Substitutions in a minibinder against EspC

The binder covers a helical surface of EspC, an excreted virulence factor of the type VII (ESX) system from Nocardioidaceae. This surface mixes leucine, isoleucine, methionine and phenylalanine with histidines, small polar residues and acidic side chains. The binder has 63 residues arranged in three helices. All structures and outcomes here are computed, and none is measured.

Target sequence: MTVIDIKMSAIYRAAHEELPARAADFAAHATSDSGAINPIAAQLALAGNHPIAGDLSDISVELFLHLRSMVRTFNDSATALDLIADDFVAVDAEAQAWFDQHTQYVGDPELATEPTGPEV

Starting binder: MRALKRYIARRLGYDDPAYRRRWRRKLRRARRILRGLARRSPTPYVRAYLEIVSAYLRAVDAL

In silico complex, binder last:
């Protein structure tokens, strides 16, 4: 295994596989956050815990924004790494030869869909 | 890959230690409340939300 094989493999796996998968995990959590908070707040309110229900609802809104930022940041990182790797492939003959043997990385990374929850 | 982690932390504001500590404190409080709910009045919503908060705390700590 060559230095170019290790370096290019790590970058393209991060761009096309690892970072989009982490973004998808955060997107799933964001969807679950927006779906779960109202039933939990109702459960607390029925038990007479209105201040706690309000506190968790406020945290849920803030957490959704953080989760969406995670999705965007990991997607943007995947795109940036792919562009950096592609630039190196364009100017380095050994990197080009490696890339020609790894056609699964042709094209743009498949990014996670951003969640569409409440905006505050 | 350390540069990438630094970029991610900066995009999220976690390179500010005071902000990072305040946010972690809020999440730990939410986790404590949810753990109590899971013991006394478990529902699928409580379990799912507890997992979300716990997973996110692990992600913040990894940065």
């Amino acid at each position: 295994m060559t230095v170019i094989d290790i370096k290019m493999s790590a970058i393209y796996r991060a761009a096309h596989e690892e970072l989009p998968a982490r973004a998808a995990d955060f997107a799933a959590h964001a969807t679950s956050d927006s779906g779960a908070i109202n039933p939990i707040a109702a459960q607390l309110a029925l038990a007479g815990n209105h201040p706690i229900a309000g506190d968790l609802s406020d945290i849920s809104v803030e957490l959704f924004l953080h989760l969406r930022s995670m999705v965007r940041t990991f997607n943007d990182s995947a795109t940036a790494l792919d562009l950096i790797a592609d630039d190196f492939v364009a100017v380095d003959a050994e990197a080009q030869a490696w890339f020609d043997q790894h056609t699964q990385y042709v094209g743009d990374p498949e990014l996670a869909t951003e969640p569409t929850g409440p905006e505050v | 890959m350390r540069a990438l982690k630094r970029y991610i932390a900066r995009r999220l504001g976690y390179d500010d230690p005071a902000y990072r500590r305040r946010w972690r404190r809020k999440l730990r409080r939410a986790r404590r409340i949810l753990r109590g709910l899971a013991r006394r009045s478990p529902t699928p919503y409580v379990r799912a939300y507890l997992e979300i908060v716990s997973a996110y705390l692990r992600a913040v700590d990894a940065l």

Each step makes substitutions in the baseline, the best binder so far, which is initially the starting design.

Step 1 changes tryptophan 23 to lysine in helix 2. The tryptophan lies against target Glu62, Leu63 and His66 and hydrogen bonds to the histidine. Predicted binding is greatly reduced, and no reliable complex emerges. A flexible, charged chain probably cannot replace the broad ring, even with an acidic partner nearby.

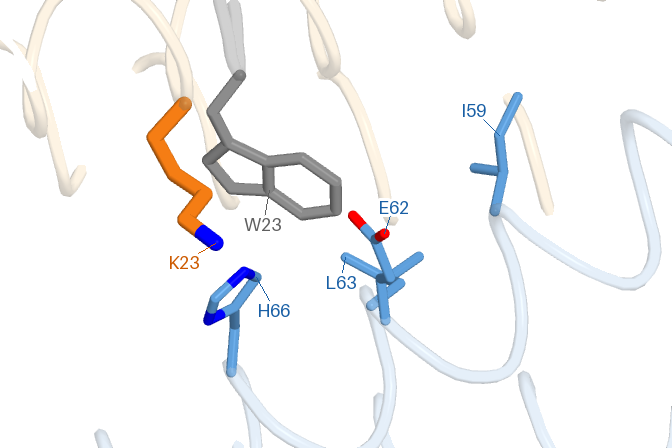
Tryptophan 23 to lysine, with the old side chain gray, the new one orange, and target Ile59, Glu62, Leu63 and His66 blue. Throughout, dashed lines are the polar contacts of just the one model drawn; the text goes by what most predictions agree on, which may be fewer bonds.

Step 2 combines leucine 37 to glutamine in helix 2 with isoleucine 52 to glutamate in helix 3. The leucine contacts target Leu44, and the isoleucine target His29, Ser32 and Asp33. The variant is a poorer predicted binder, with uncertain placement. Lost hydrophobic contact and repulsion from target Asp33 are both plausible causes.

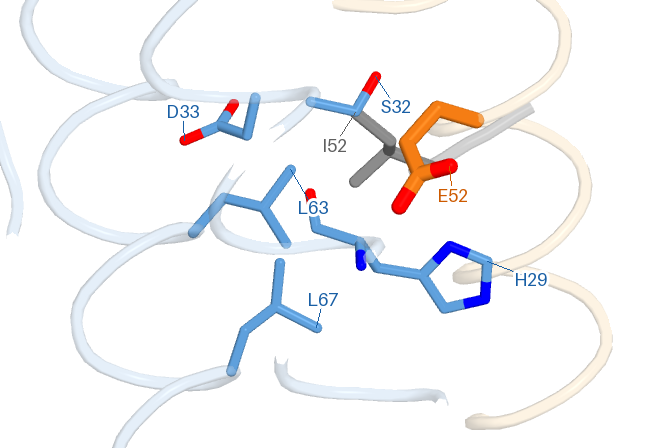
Isoleucine 52 to glutamate beside target His29, Ser32 and Asp33.

Step 3 changes tyrosine 14 to glutamine in the first loop, and tryptophan 23 to tyrosine. Both original rings touch and hydrogen bond to target His66. The pair is expected to reduce affinity. No dependable arrangement is found, but altering two neighbors of that histidine together may loosen the packing around it.

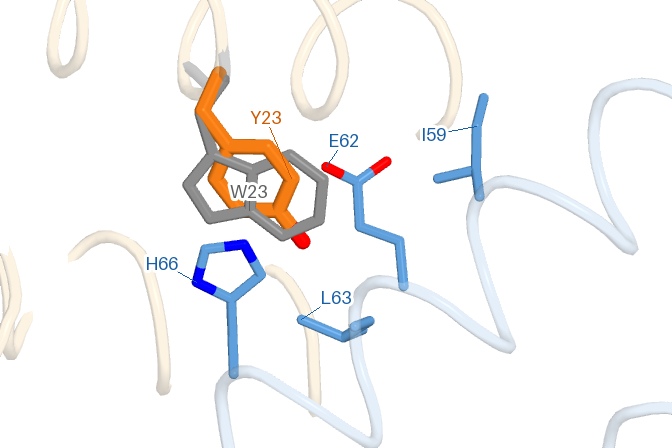
Tryptophan 23 to tyrosine near target Glu62, Leu63 and His66.

Step 4 pairs isoleucine 8 to serine with tryptophan 23 to histidine. The isoleucine, in helix 1, rests on target Thr73 and Phe74, while the tryptophan covers target Glu62, Leu63 and His66. The combination is predicted to be strongly deleterious and leaves the docking unresolved. Both replacements are smaller and more polar, so they probably bury less nonpolar surface.

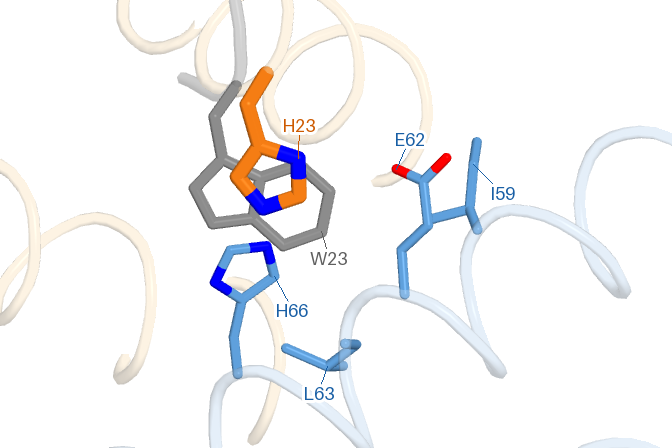
Tryptophan 23 to histidine, with target Glu62, Leu63 and His66.

Step 5 changes arginine 29 to lysine, tyrosine 49 to serine and isoleucine 52 to leucine. The arginine forms a salt bridge from helix 2 to target Asp55. In helix 3, the tyrosine hydrogen bonds to target Asp33 and touches Ile37, Ile40, Ser60 and Leu63, while the isoleucine meets target His29, Ser32 and Asp33. Predicted binding falls sharply, and the new contacts cannot be trusted. Removing the large ring is the most drastic change chemically, though its effect is not isolated.

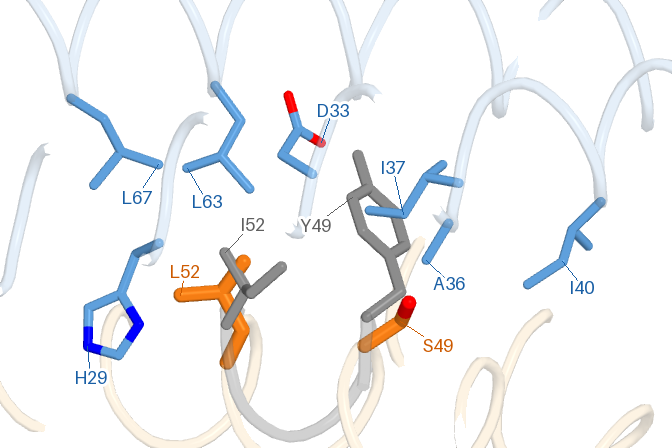
Tyrosine 49 to serine and isoleucine 52 to leucine among target His29, Asp33, Ile37, Ile40 and Leu63.

Step 6 changes only isoleucine 8 to asparagine, at the contact with target Thr73 and Phe74. Predicted binding is reduced. The asparagine hydrogen bonds to target Ser69 and Thr73 and touches Met70, but leaves Phe74. Binder Met1 gains contacts, while binder Leu4 loses target Leu19 and binder Arg11 loses its salt bridge to target Asp76. The new hydrogen bonds apparently do not repay the disturbed packing of helix 1.

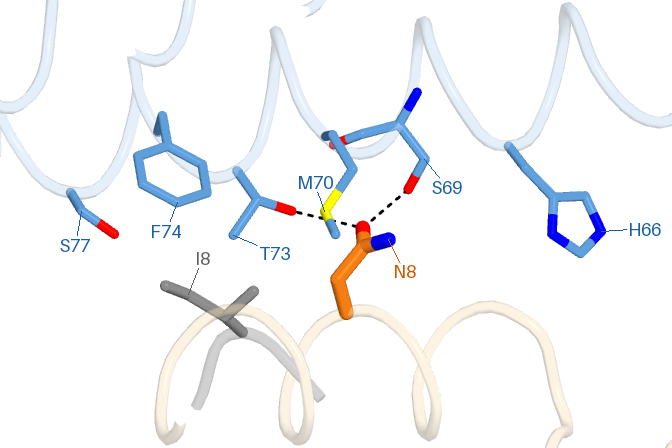
Isoleucine 8 to asparagine facing target Ser69, Met70, Thr73 and Phe74.

Step 7 makes two substitutions in helix 3, tyrosine 45 to glutamate and tyrosine 49 to alanine. The first ring covers target Ala36, Pro39 and Ile40, and the second reaches between target Asp33, Ile40 and Leu63. This is a poorer predicted binder, without a well-defined position on the target. A charged group and a methyl probably cover this largely hydrophobic patch poorly.

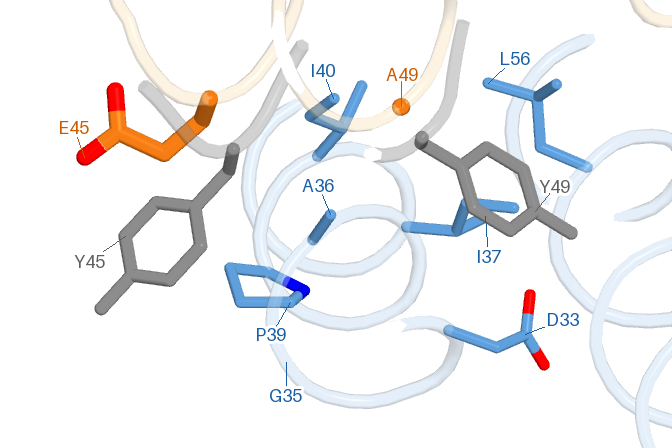
Tyrosine 45 to glutamate and tyrosine 49 to alanine near target Asp33, Ala36, Pro39 and Ile40.

Step 8 changes tyrosine 14 to threonine, serine 41 to histidine and valine 46 to histidine. The tyrosine engages target His66, the serine in the second loop has a backbone hydrogen bond with target Gln43, and the valine in helix 3 grazes target Ile40 and Gln43. The set is expected to reduce affinity greatly. No reliable complex shows why, though the histidines may crowd the interface while the threonine gives up a ring contact.

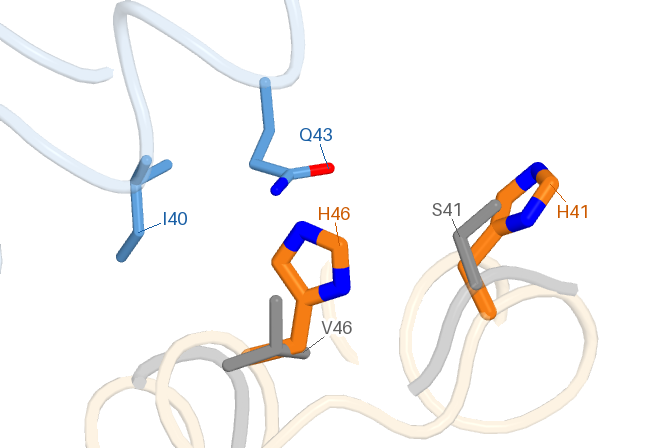
Serine 41 to histidine and valine 46 to histidine beside target Ile40 and Gln43.

Step 9 changes leucine 12 to serine, where helix 1 meets target Ser69 and Met70. The substitution is predicted to be deleterious, and the binder's placement becomes uncertain. Serine is probably too short and polar to cover the methionine.

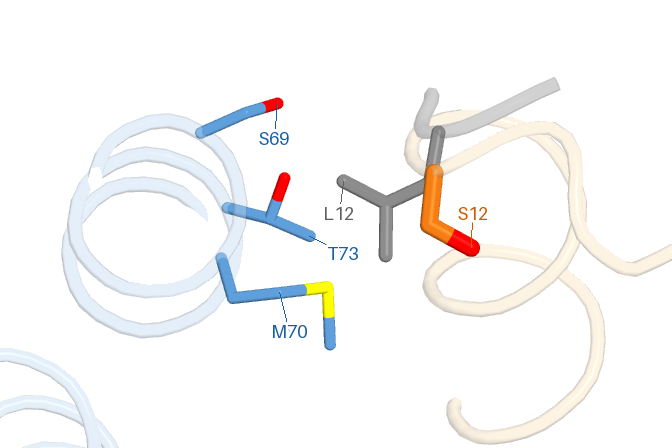
Leucine 12 to serine opposite target Ser69, Met70 and Thr73.

Step 10 combines leucine 12 to phenylalanine, tryptophan 23 to arginine and leucine 34 to tryptophan. Binder Leu12 touches target Ser69 and Met70, the tryptophan covers the patch around target His66, and binder Leu34 in helix 2 brushes target Ile40 and Leu56. The result is a much poorer predicted binder with no dependable docking. Charge at position 23 recalls step 1, but the two bulkier residues could also interfere.

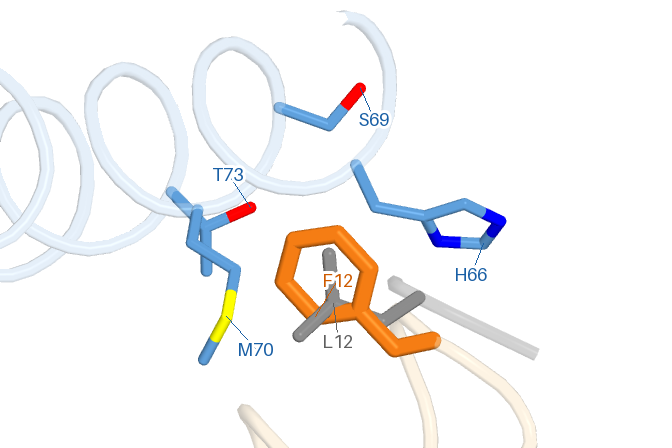
Leucine 12 to phenylalanine, with target His66, Ser69, Met70 and Thr73.

Step 11 changes tryptophan 23 to phenylalanine, replacing the ring that contacts target Glu62, Leu63 and His66. Predicted binding is improved, and this becomes the baseline. Phenylalanine keeps those partners without the hydrogen bond. Binder Tyr19 gains a hydrogen bond to target Glu62 and binder Tyr7 reaches target Thr73, while binder Tyr14 loses its hydrogen bond to target His66. A compact, nonpolar ring seems to matter more at position 23 than a hydrogen bond donor.

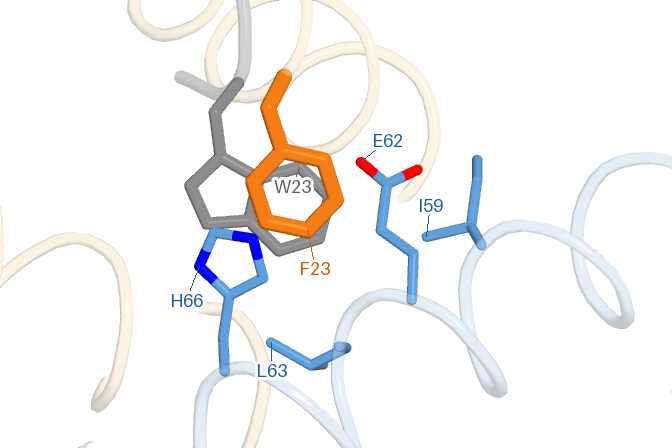
Tryptophan 23 to phenylalanine near target Ile59, Glu62, Leu63 and His66.

Step 12 changes isoleucine 33 to phenylalanine and tyrosine 45 to tryptophan. The isoleucine, in helix 2, sits against target Ile52 and Leu56, and the tyrosine against target Ala36, Pro39 and Ile40. The pair is predicted to be strongly deleterious. The phenylalanine adds target Leu44 and His50, but the tryptophan trades target Ala36 and Ile40 for Gly35, and binder Phe23 and Leu27 lose target Leu63. The larger rings may keep the helices from seating closely.

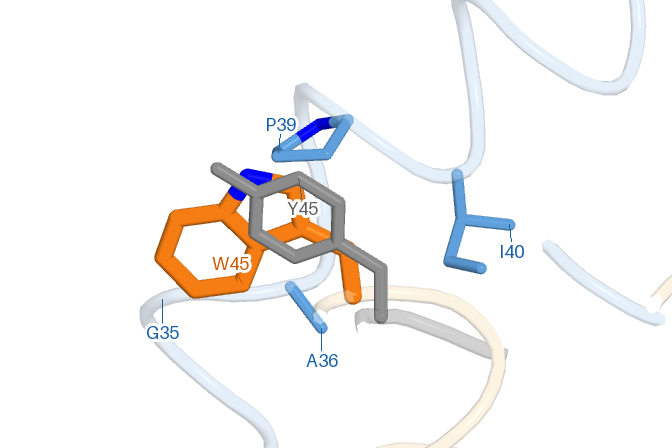
Tyrosine 45 to tryptophan over target Gly35, Ala36, Pro39 and Ile40.

Step 13 changes tyrosine 7 to serine, leucine 12 to serine and valine 53 to methionine. In helix 1, the tyrosine touches target Thr73 and the leucine now meets target His66 and Met70. The valine in helix 3 only skims target Leu63. Predicted binding is greatly reduced. Binder Ser7 has no lasting partner, binder Ser12 just reaches target Ser69, and the methionine remains marginal. Weaker packing by helix 1 is a likely cause, consistent with step 9.

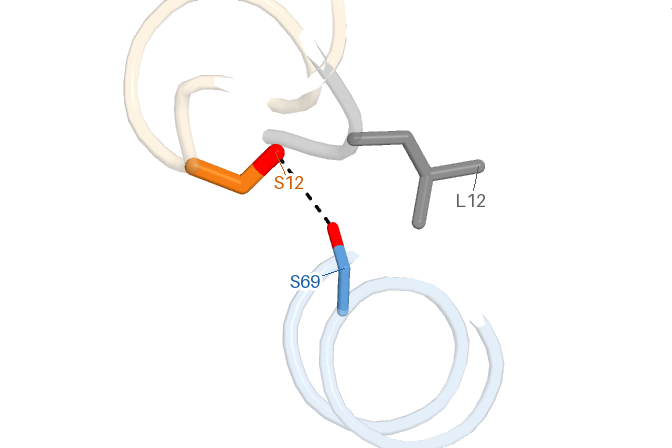
Leucine 12 to serine near target Ser69, with the old binder superimposed on the new pose.

Step 14 pairs arginine 24 to leucine with tyrosine 49 to methionine. The arginine, in helix 2, makes no persistent target contact. The tyrosine hydrogen bonds to target Asp33 and touches Ala36, Ile37, Ile40 and Ser60. The pair is expected to enhance affinity greatly, and both substitutions join the baseline. Methionine retains target Asp33, Ala36, Ile40 and Ser60 without the hydrogen bond, and binder Ala30 gains target Ile59. A flexible nonpolar chain may fit this hollow better. The leucine also stays off the target but could affect the binder's fold, so neither gets sole credit.

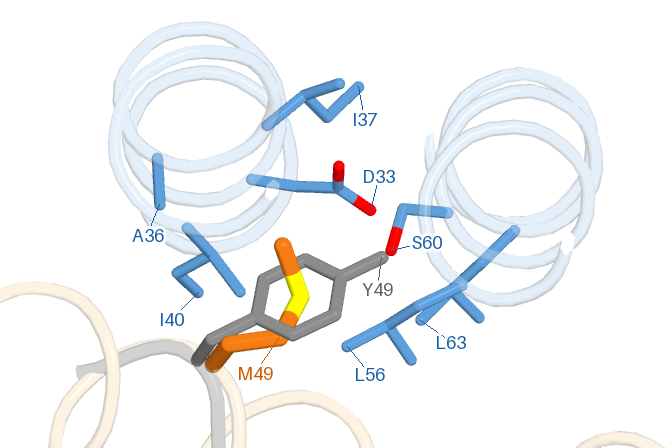
Tyrosine 49 to methionine among target Asp33, Ala36, Ile37, Ile40 and Ser60.

Step 15 changes tyrosine 19 to glutamate, leucine 34 to methionine and tyrosine 56 to threonine. Binder Tyr19 in helix 2 hydrogen bonds to target Glu62 and His66, and the leucine contacts target Leu56. Binder Tyr56 in helix 3 lies on target Leu63, His66 and Met70, with a hydrogen bond to the histidine. Predicted binding is essentially unchanged, so the baseline stays. The glutamate sits near the like charge of target Glu62, the methionine adds target Ile40, and the threonine keeps only target Leu63. Binder Tyr14 regains its hydrogen bond to target His66. Gains and losses may cancel.

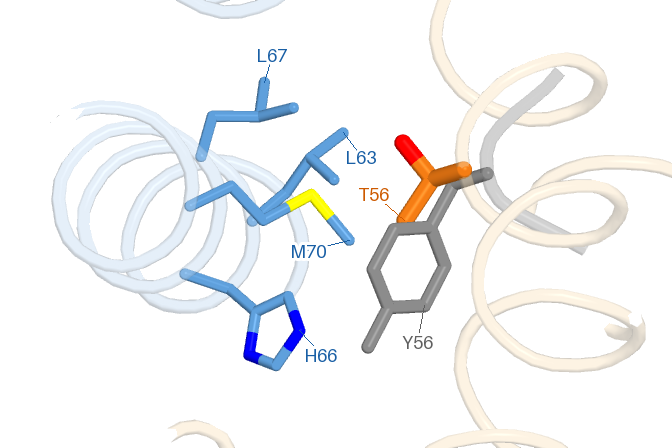
Tyrosine 56 to threonine beside target Leu63, His66, Leu67 and Met70.

Step 16 changes valine 53 to alanine, at a glancing contact with target Leu63. It is predicted to be neutral and is not carried forward. Alanine touches that leucine just as lightly, suggesting that this side chain contributes little to the interface.

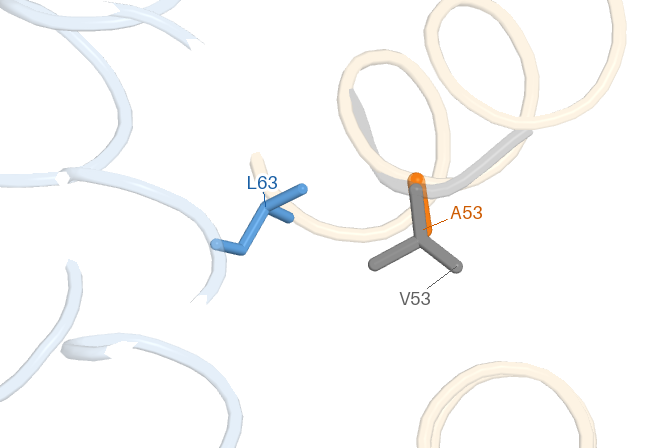
Valine 53 to alanine next to target Leu63.

Step 17 combines tyrosine 7 to phenylalanine, isoleucine 52 to alanine and tyrosine 56 to threonine. Binder Tyr7 touches target Thr73, the isoleucine meets target His29, Ser32 and Asp33, and binder Tyr56 covers target Leu63, His66 and Met70. The variant is a better predicted binder and becomes the baseline. The phenylalanine grazes target Ser77, the alanine keeps target His29, and the threonine keeps target Leu63. Binder Leu4 and Leu12 recover target Leu19 and Ser69, respectively, and binder Tyr14 again hydrogen bonds to target His66. Smaller residues on helix 3 may let helix 1 and its loop settle, although no substitution is isolated.

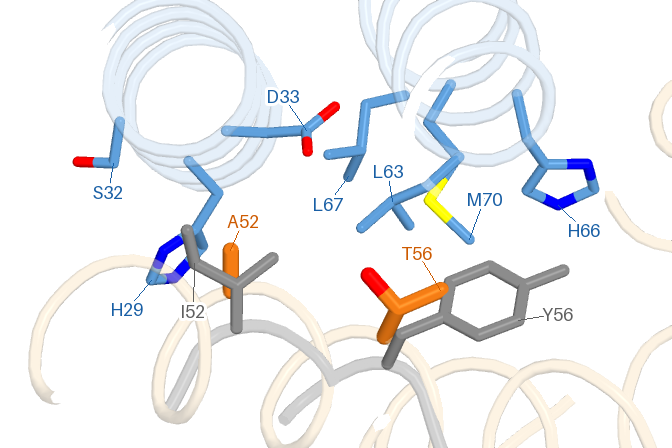
Tyrosine 56 to threonine and isoleucine 52 to alanine, with target His29, Asp33, Leu63, His66 and Met70.

The design from step 17 is the best overall and a far better predicted binder than the start. It carries Phe7, Phe23, Leu24, Met49, Ala52 and Thr56.

Final binder: MRALKRFIARRLGYDDPAYRRRFLRKLRRARRILRGLARRSPTPYVRAMLEAVSATLRAVDAL

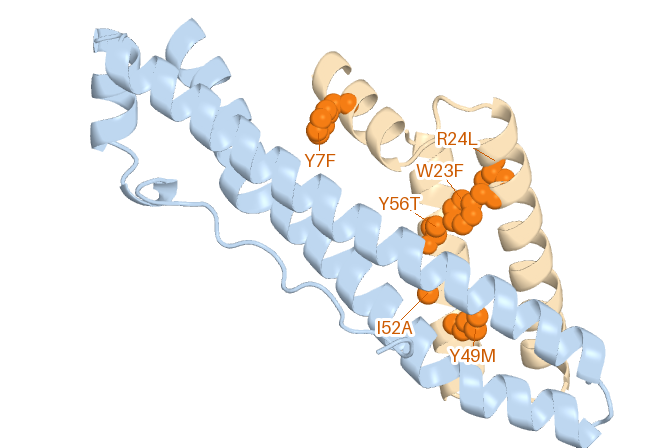
The whole final complex, with the target pale blue, the binder pale orange, and side chains that differ from the start as orange spheres.

Against EspC, the predictions favor closely fitting nonpolar side chains on all three binder helices. In helix 1, Ile8 covers target Thr73 and Phe74, and binder Leu12 covers target Ser69 and Met70. In helix 2, phenylalanine is the preferred residue tried at position 23, beside target Glu62 and His66. In helix 3, Tyr45 and Met49 cover the region around target Ile40, and small residues are accommodated at binder positions 52 and 56, though this evidence comes from combined substitutions.

Polar contacts border this packing in the best model. Binder Tyr14 and Tyr19 hydrogen bond to target His66, and binder Arg11, Lys26 and Arg29 pair with target Asp76, Glu62 and Asp55, respectively, although none is tested alone. The predictions disfavor small polar residues at binder positions 8 and 12 and positive charge at 23. They also disfavor combinations that cut position 49 down to serine or alanine, or that enlarge positions 33 and 45 together.